# Minibinder variants against a thiol:disulfide interchange protein

Target, a thiol:disulfide interchange protein: MSVLRRLTWLAFPLLSMAFNVQANTAPAQLNKAELEQRFSKLGLQVEEIKPSDINGLLEVQTSGGVLFSSPDGEHFIAGTLYALDGNGGYVDVLAKRQAPLNAKKIAALQDSMIEFKAPNEKYAITVFTDITCGYCVRLHSQIKEYNDLGITVRYLAYPRQGPQGQVADQMAAIWCSNDPKTAMHDAKVNRKTITADKDIAQCQKTIAQHYMLGHELGISGTPAIFLPNGEMVGGYLPAPQLLQRLQATQ

Starting design, a 65-residue minibinder: DDDDEDTYGLPPVIRAAMAVLRARERGMPPDALEFAEHEISFLNPLQRLELAGLLAWVDRQARRQ

Modelled complex:
Amino acid sequence: MSVLRRLTWLAFPLLSMAFNVQANTAPAQLNKAELEQRFSKLGLQVEEIKPSDINGLLEVQTSGGVLFSSPDGEHFIAGTLYALDGNGGYVDVLAKRQAPLNAKKIAALQDSMIEFKAPNEKYAITVFTDITCGYCVRLHSQIKEYNDLGITVRYLAYPRQGPQGQVADQMAAIWCSNDPKTAMHDAKVNRKTITADKDIAQCQKTIAQHYMLGHELGISGTPAIFLPNGEMVGGYLPAPQLLQRLQATQ
Amino acid sequence: DDDDEDTYGLPPVIRAAMAVLRARERGMPPDALEFAEHEISFLNPLQRLELAGLLAWVDRQARRQ
């Protein structure tokens, strides 16, 4: 059986097909599509995939948050990635990366904020607020305590039900009041329905713009507090604890 | 007790877990439930998965005693 010479002739076309198969085995690009398919079965829409700060893990940005995946999608971690800071502390890697971008985007809307200015301002925070949220009302009822500690509070609108609707329209009426600070207090504390003093259509656009920014910044609840450096604290934080947090960011 | 404000500097999932565990410890009074719901409302779906895993781990540790 002269197998060796027949295999040599058949091996040349098979080698050409093997090169084509090897050229088609670049799974990194197909792994992106496979990662998308795998995580979609968990109800997660993949938005971006990039290397993580941990070698061998991918950072996968999804509609449900960020996860860290093996490149083949067989394993994942739902958690926060911290970097050690060299001083016995740690930093949230994603939050640190995002903070300056948040600060820039928030600053672009400063002219449409409702401001409760501290008389001896040391810090200013931005609060995405919903007038019907219980902890938003609690924060507002304590606004003098924030101001007395040198903390200016600036509101952006975040009607949790969306950029259109009854709450969004009530917030538009606040922004279209001749005295938005008093209107904000009346709506939150006294549960008053606010009547616009100006053309409400312009303020409805303002509320939608604030909402779209909040959504882009990844807000899922209110009040959402942003520090001057753009770091999100999350929900309600009493004035003394917020001051400690502000001092620690220096 | 440890329901003072030192939890405010912790990661969101840990804050929510502590709020739930403190509410359970106090017998689920309305104010503790409201606070736990508030803390949970800041979690995205993956953070809620992480919270569920953490609470399940705590429950398993309690049963080992």

The site spanned the target's Ser220–Ala224 and Val233–Pro238 segments, the helix residues Tyr135 and Gln241, and a largely nonpolar patch around Leu44, Gly64–Leu67 and Phe76. The binder met the two segments and Tyr135 mainly with its third helix, and the patch with its fourth. Every structure and outcome here was computed, and none was measured.

Each variant was compared with the template, the best design up to that point. Replacements always refer to binder residues.

## 1. Glu5Asp/Arg15Met/Leu49Gln

Glu5Asp/Arg15Met/Leu49Gln was predicted to destabilize the complex. In the template, Glu5 lay against target Gln241, Arg15 hydrogen-bonded to the backbone of target Val233, and Leu49 rested on target Phe76. Methionine cannot donate that bond, and glutamine is a more polar partner for an aromatic ring. Either might have mattered, but the variant could not be docked reliably.

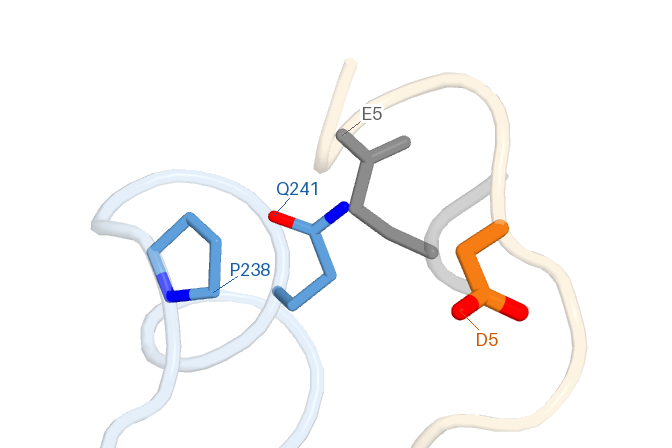
Glu5Asp near target Pro238 and Gln241, with the old side chain in gray, the new one in orange and target residues in blue. The close-ups each come from a single predicted structure, whose polar contacts are dashed; the description keeps to bonds found in a majority of the models.

## 2. Tyr8Pro/Phe42Tyr/Glu50Lys

Predicted affinity decreased sharply with Tyr8Pro/Phe42Tyr/Glu50Lys. Tyr8 had covered target Leu237, Pro238 and Gln241, while Phe42 sat against target Gly221–Ala224, Gly234 and Gly235. Glu50 only grazed target Ala78–Thr80. No dependable binding mode emerged. Proline may have disturbed the first helix, or the added hydroxyl at 42 may have lacked room.

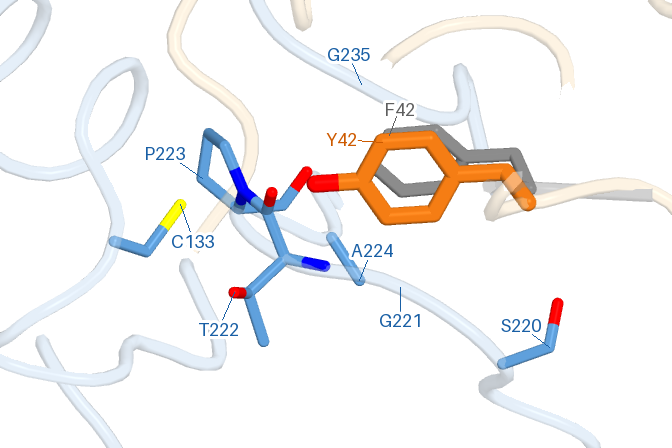
Phe42Tyr laid onto the template's pose, beside target Ser220–Ala224 and Gly235.

## 3. Phe35Asp

Phe35Asp left predicted affinity about the same. Phe35, in the third helix, had stacked against target Tyr135, and aspartate hydrogen-bonded to that residue instead. Tyrosine offers both a ring and a hydroxyl, so one interaction apparently made up for the other. The template kept phenylalanine.

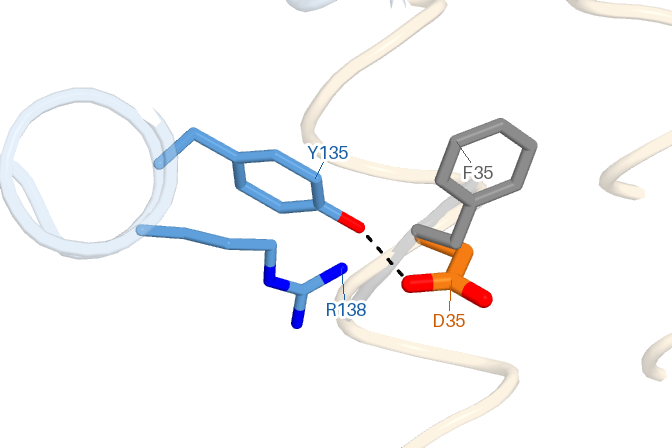
Phe35Asp with target Tyr135 and Arg138.

## 4. His38Arg/Leu46Tyr/Glu50Ala

His38Arg/Leu46Tyr/Glu50Ala gave a large predicted loss. His38 had touched target Tyr135 and hydrogen-bonded to the backbone of target Tyr236. Leu46 had nestled against target Leu44 and Gly64–Leu67, with a main-chain hydrogen bond to Gly64. Both positions received larger residues, which may have crowded them, while Glu50 lost its charge. The variant's placement was too uncertain to assign a cause.

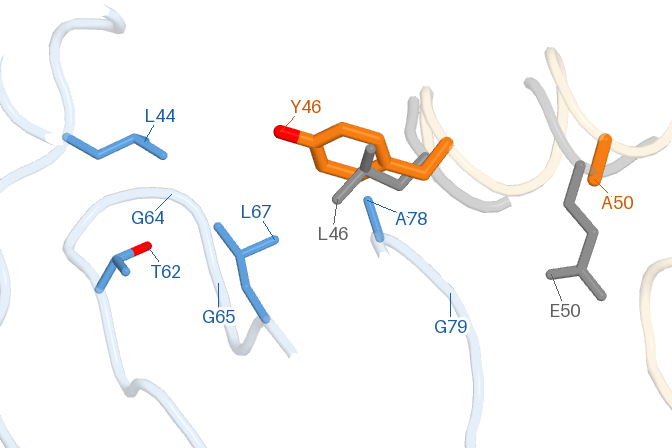
Leu46Tyr and Glu50Ala near target Leu44, Gly64, Leu67 and Ala78.

## 5. Leu43Ala/Leu46Ala

The Leu43Ala/Leu46Ala variant was predicted to bind more weakly, and its position on the target was unresolved. Leu43, in the loop between the last two helices, had only brushed target Ser220. Leu46 had far more contact, so leaving the nonpolar patch underfilled seemed the likelier cause, although neither replacement was tested alone.

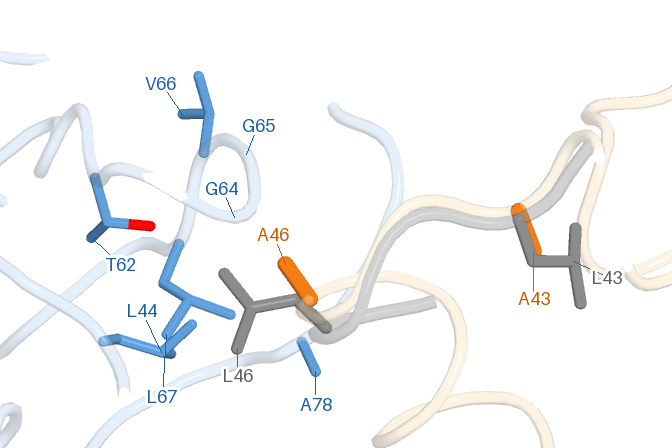
Leu46Ala and Leu43Ala, with target Leu44, Gly64–Leu67 and Ala78.

## 6. Leu46Phe/Leu49Ile

With Leu46Phe/Leu49Ile, predicted affinity decreased. The two leucines had sat one helical turn apart, facing target Leu67 and Phe76 respectively. Both replacements stayed hydrophobic, yet no credible complex was modelled. Shape may therefore have mattered too, since phenylalanine is broader than leucine and isoleucine branches closer to the backbone.

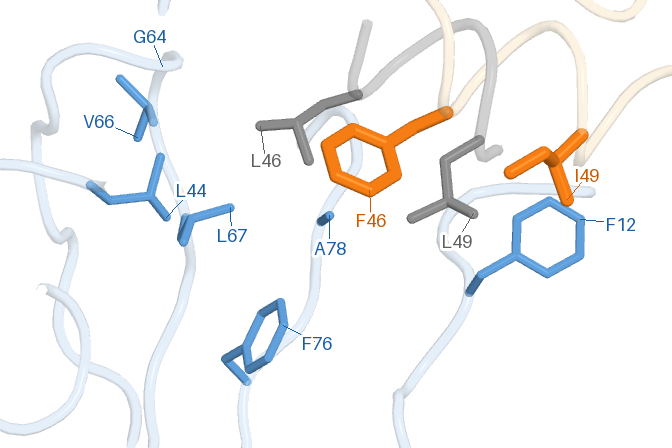
Leu46Phe and Leu49Ile near target Leu44, Val66, Leu67 and Phe76.

## 7. Leu43Tyr/Leu46Trp

Leu43Tyr/Leu46Trp was predicted to destabilize the complex severely, and it yielded no trustworthy pose. Leu46 had held its backbone within hydrogen-bonding distance of target Gly64, and a bulky indole could have prevented so close an approach. Tyrosine at 43, formerly a marginal contact with target Ser220, may also have contributed.

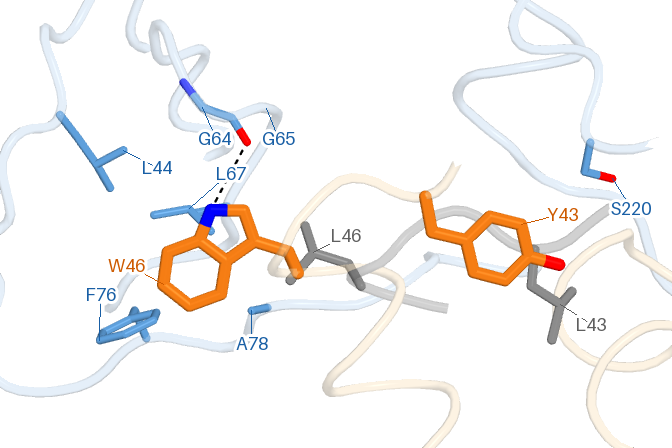
Leu46Trp and Leu43Tyr with target Leu44, Gly64, Leu67, Phe76 and Ser220.

## 8. Phe42Met

Phe42Met was predicted to stabilize the complex. At the end of the third helix, methionine kept the contacts with target Gly221, Thr222, Ala224 and Gly235 but gave up Pro223 and Gly234. The backbone hydrogen bonds from binder residues 41 and 42 to target Ser220 gave way to one from binder Asn44. A slender, flexible side chain probably followed this glycine-rich surface better than a rigid ring. This variant became the template.

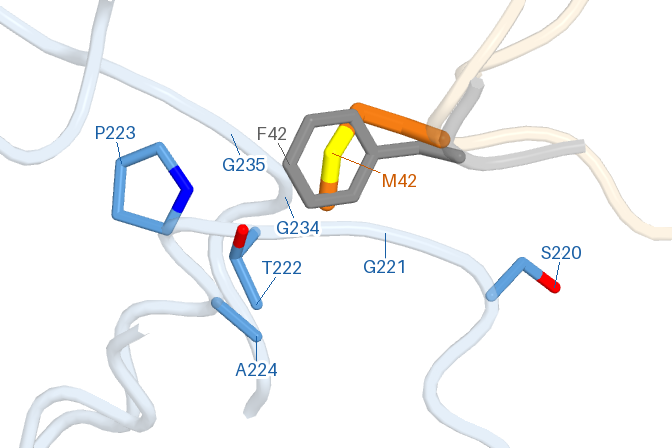
Phe42Met against target Ser220–Ala224, Gly234 and Gly235.

## 9. Met42Gly/Glu50Lys

A large predicted loss followed Met42Gly/Glu50Lys. Glycine removed the side chain that had filled the space between target Thr222 and Gly235, and it also tends to loosen helices. Lysine reversed the charge of Glu50, which had rested on target Gly79. Either could explain why no convincing complex was found.

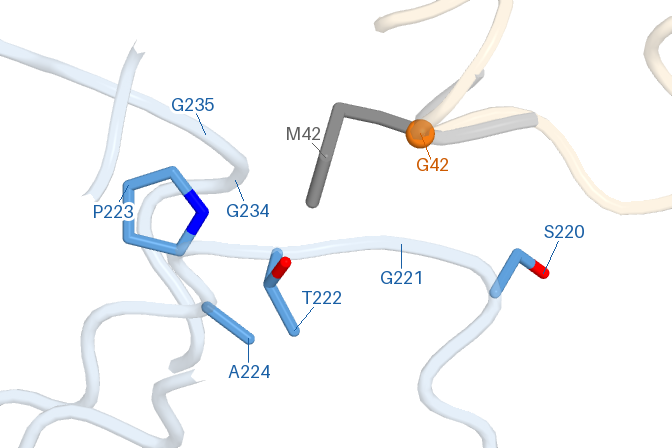
Met42Gly laid onto the template's pose, near target Ser220–Ala224, Gly234 and Gly235.

## 10. Glu34Asp/His38Asp/Leu49Thr

Glu34Asp/His38Asp/Leu49Thr was predicted to bind much more weakly. Glu34 and His38 had both leaned on target Tyr135, with His38 also touching Gly235 and bonding to the Tyr236 backbone. Leu49 had reached target Phe76 and Ala78. All three side chains became smaller, and aspartate was probably a poor substitute for the histidine ring, but the new contacts could not be established.

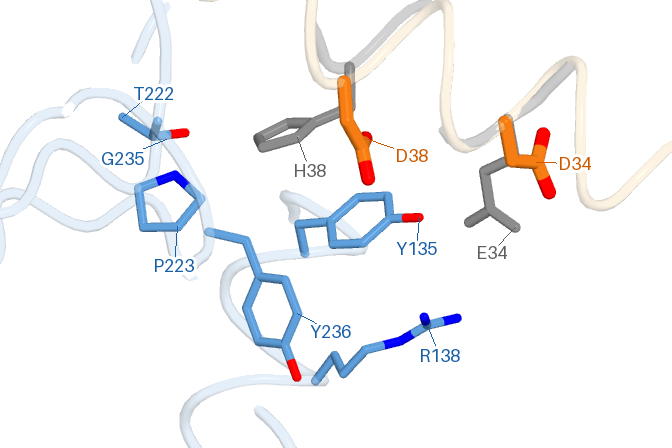
His38Asp and Glu34Asp laid onto the template's pose, near target Tyr135, Arg138, Gly235 and Tyr236.

## 11. Pro11Glu

Pro11Glu made little difference to predicted affinity. Pro11, in the loop after the first helix, had rested on target Tyr82, whereas glutamate hydrogen-bonded to target Thr80. Binder Glu5 and Met42 picked up contacts with target Gln241 and Gly234 respectively. The exchange appeared roughly even, and proline was retained.

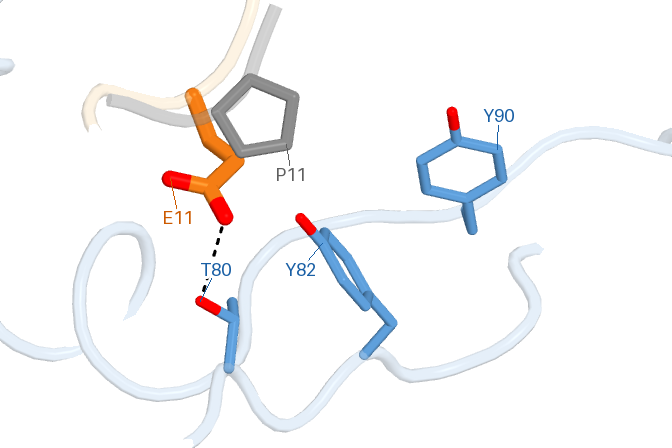
Pro11Glu with target Thr80, Tyr82 and Tyr90.

## 12. Phe35Trp/Ser41Thr/Leu49Val

Predicted affinity was essentially unchanged by Phe35Trp/Ser41Thr/Leu49Val. Trp35 extended from target Tyr135 to Tyr236, while Val49 fell short of target Phe76 and Ala78. Thr41, like serine, only skimmed target Ser220 and Gly221. Binder Glu50 gained a hydrogen bond to the backbone of target Gly79, but binder Arg15 and Asn44 lost their bonds to the target. These shifts may have cancelled, and the template stayed as it was.

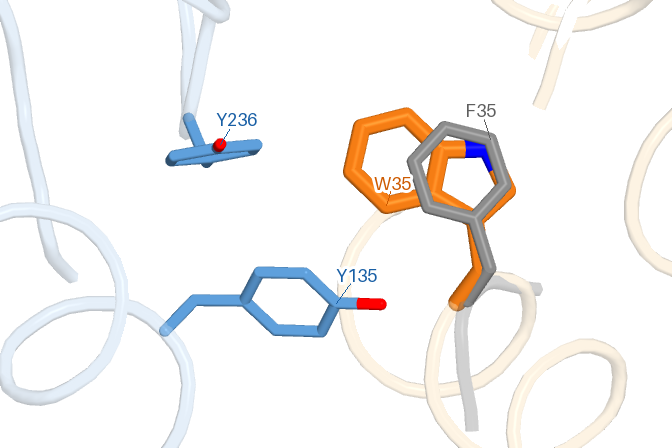
Phe35Trp beside target Tyr135 and Tyr236.

## 13. His38Arg/Met42Leu/Glu50Arg

His38Arg/Met42Leu/Glu50Arg caused a steep decrease in predicted affinity and left the binding mode undetermined. His38 and Met42 had met at target Gly235, where a long arginine or a branched leucine might fit poorly. Arginine at 50 also reversed the charge beside target Gly79, so methionine's advantage over leucine remained unproven.

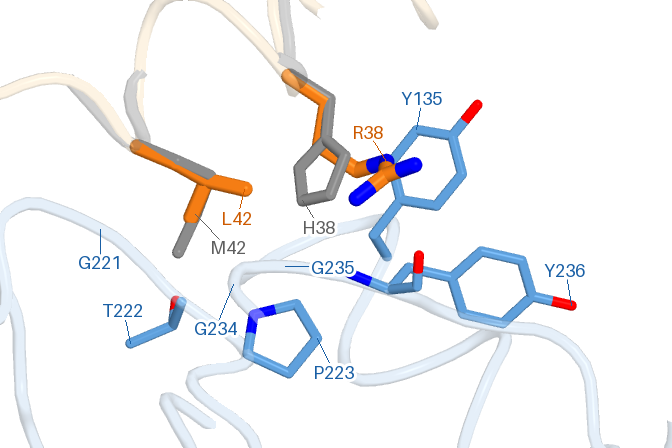
Met42Leu and His38Arg laid onto the template's pose, near target Tyr135, Gly221–Pro223 and Gly234–Tyr236.

## 14. Pro45Gln/Val58Ala

Pro45Gln/Val58Ala produced a predicted gain. Pro45, at the start of the fourth helix, had contacted only target Gly64. Glutamine also reached target Leu44, hydrogen-bonded to the backbone of target Leu42, and formed a main-chain bond with Gly64, plausibly through the amide hydrogen that proline lacks. Binder Met42 gained target Gly234, while binder Pro11 left target Tyr82. Position 58 had no lasting target contact, making Gln45 the likelier but unconfirmed contributor. Both replacements entered the template.

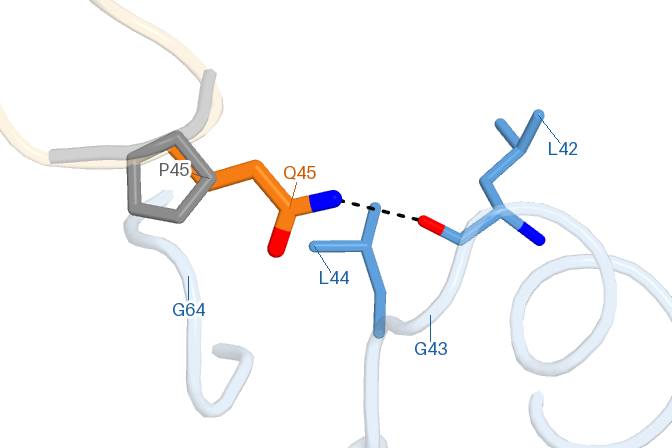
Pro45Gln with target Leu42–Leu44 and Gly64.

## 15. Asp31Pro/Leu43Pro

The Asp31Pro/Leu43Pro variant was predicted to bind far more weakly. Asp31 and Leu43 had made only glancing contact with target Tyr135 and Ser220 respectively, too little to explain the loss. No reliable pose was obtained, but the prolines may have distorted the third helix or the loop that follows it.

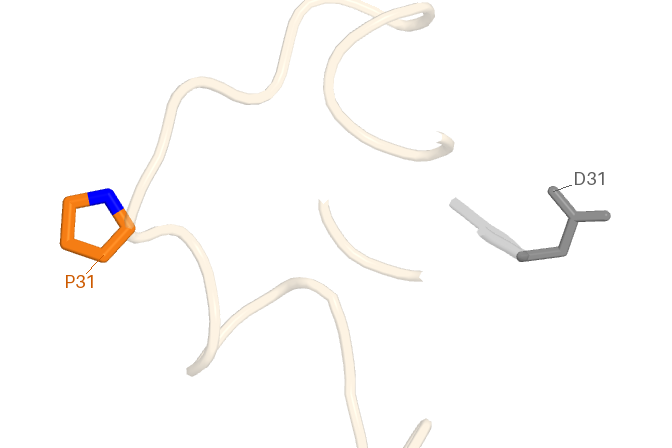
Asp31Pro laid onto the template's pose, with no target residue near enough to be drawn.

## 16. Leu46Lys/Glu50Ser

Leu46Lys/Glu50Ser was predicted to destabilize the complex greatly. Lys46 lost leucine's close packing and its main-chain bond to target Gly64, and merely grazed the patch, while Ser50 had no persistent target contact. Binder Gln45 lost its bond to target Leu42, and binder Met42 and Asn44 also shed contacts. New links from binder Gly9 to target Tyr90 and from binder Pro11 to target Tyr82 did not compensate. A charged side chain probably suited this nonpolar surface poorly.

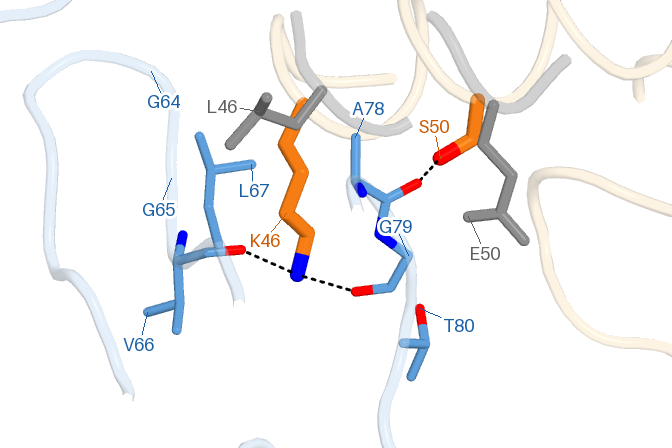
Leu46Lys and Glu50Ser near target Gly64–Leu67 and Ala78–Thr80.

## 17. Met28Gly/Pro29Asp/Phe35Trp

Predicted affinity increased with Met28Gly/Pro29Asp/Phe35Trp. Trp35 again touched both target Tyr135 and Tyr236, where phenylalanine had reached only Tyr135. Loop positions 28 and 29 had no stable target contact before or after. The wider ring may have helped, but it had brought no net gain in variant 12, so the loop could also have been responsible. All three replacements joined the template.

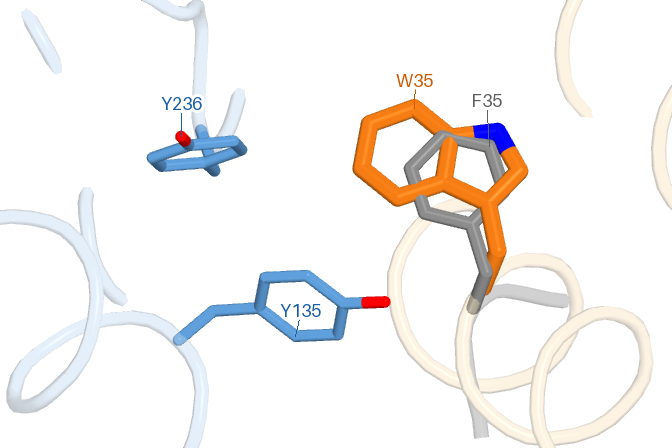
Phe35Trp near target Tyr135 and Tyr236.

## 18. Leu10Gly/Gln45Tyr

The Leu10Gly/Gln45Tyr variant was predicted to bind more tightly. Tyr45 gave up glutamine's hydrogen bond to target Leu42 but kept the packing on target Leu44 and Gly64 and the main-chain bond to Gly64. Binder Leu49 regained contact with target Ala78. An aromatic ring may have covered the leucine better, although an indirect effect of Gly10, a loop residue without lasting target contact, could not be excluded. Both replacements were kept.

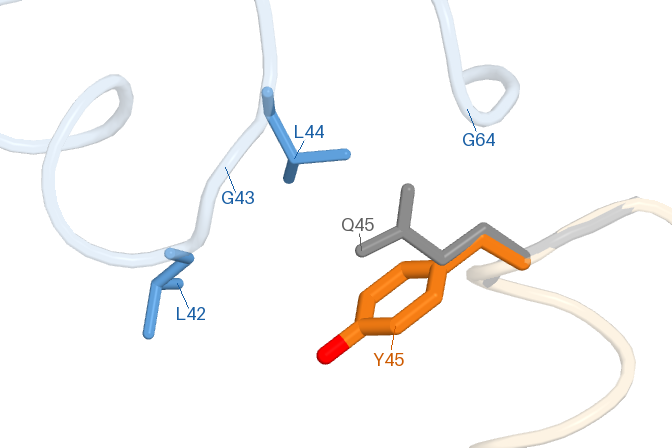
Gln45Tyr with target Leu42–Leu44 and Gly64.

## Final design and target preferences

Variant 18 was the best design overall: DDDDEDTYGGPPVIRAAMAVLRARERGGDPDALEWAEHEISMLNYLQRLELAGLLAWADRQARRQ

It carried Leu10Gly/Met28Gly/Pro29Asp/Phe35Trp/Phe42Met/Pro45Tyr/Val58Ala. It was predicted to bind far more tightly than the starting design, and its interface was modelled with confidence.

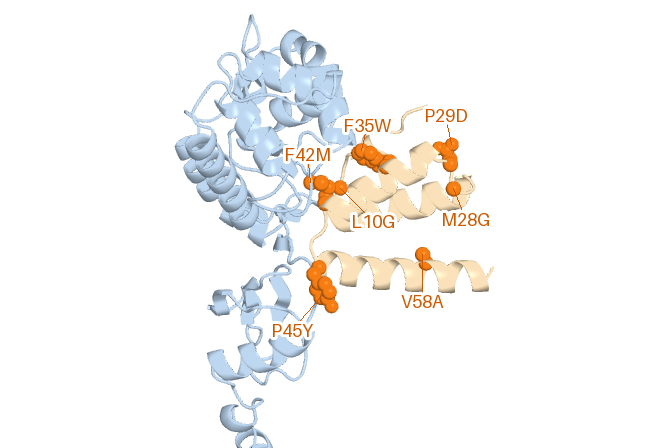
The final complex, with the target in pale blue, the binder in pale orange and side chains that differ from the start as orange spheres.

The predictions favored a flexible, nonpolar methionine at binder position 42, against target Gly221, Thr222, Ala224 and Gly235. This was the only gain traced to a single replacement. Around target Tyr135 and Tyr236, the best design used His38 for packing and a backbone hydrogen bond, supported by Glu34 and Trp35, although position 35 also tolerated aspartate.

On the nonpolar patch, the predictions favored leucine at binder position 46 and a residue at 45 able to reach target Leu44 and form a main-chain bond with target Gly64, such as tyrosine or glutamine. Binder Leu49 covered target Phe76 and Ala78, though a variant with valine there broke even. Binder Tyr8 anchored the other edge on target Leu237, Pro238 and Gln241.

The predictions disfavored variants with aromatic residues, alanine or lysine at binder position 46, tyrosine, glycine or leucine at 42, or arginine or aspartate at 38. Variants that introduced proline or replaced binder Leu43 or Glu50 also fared poorly. These replacements all came in combinations, so each is a caution and none an established cause.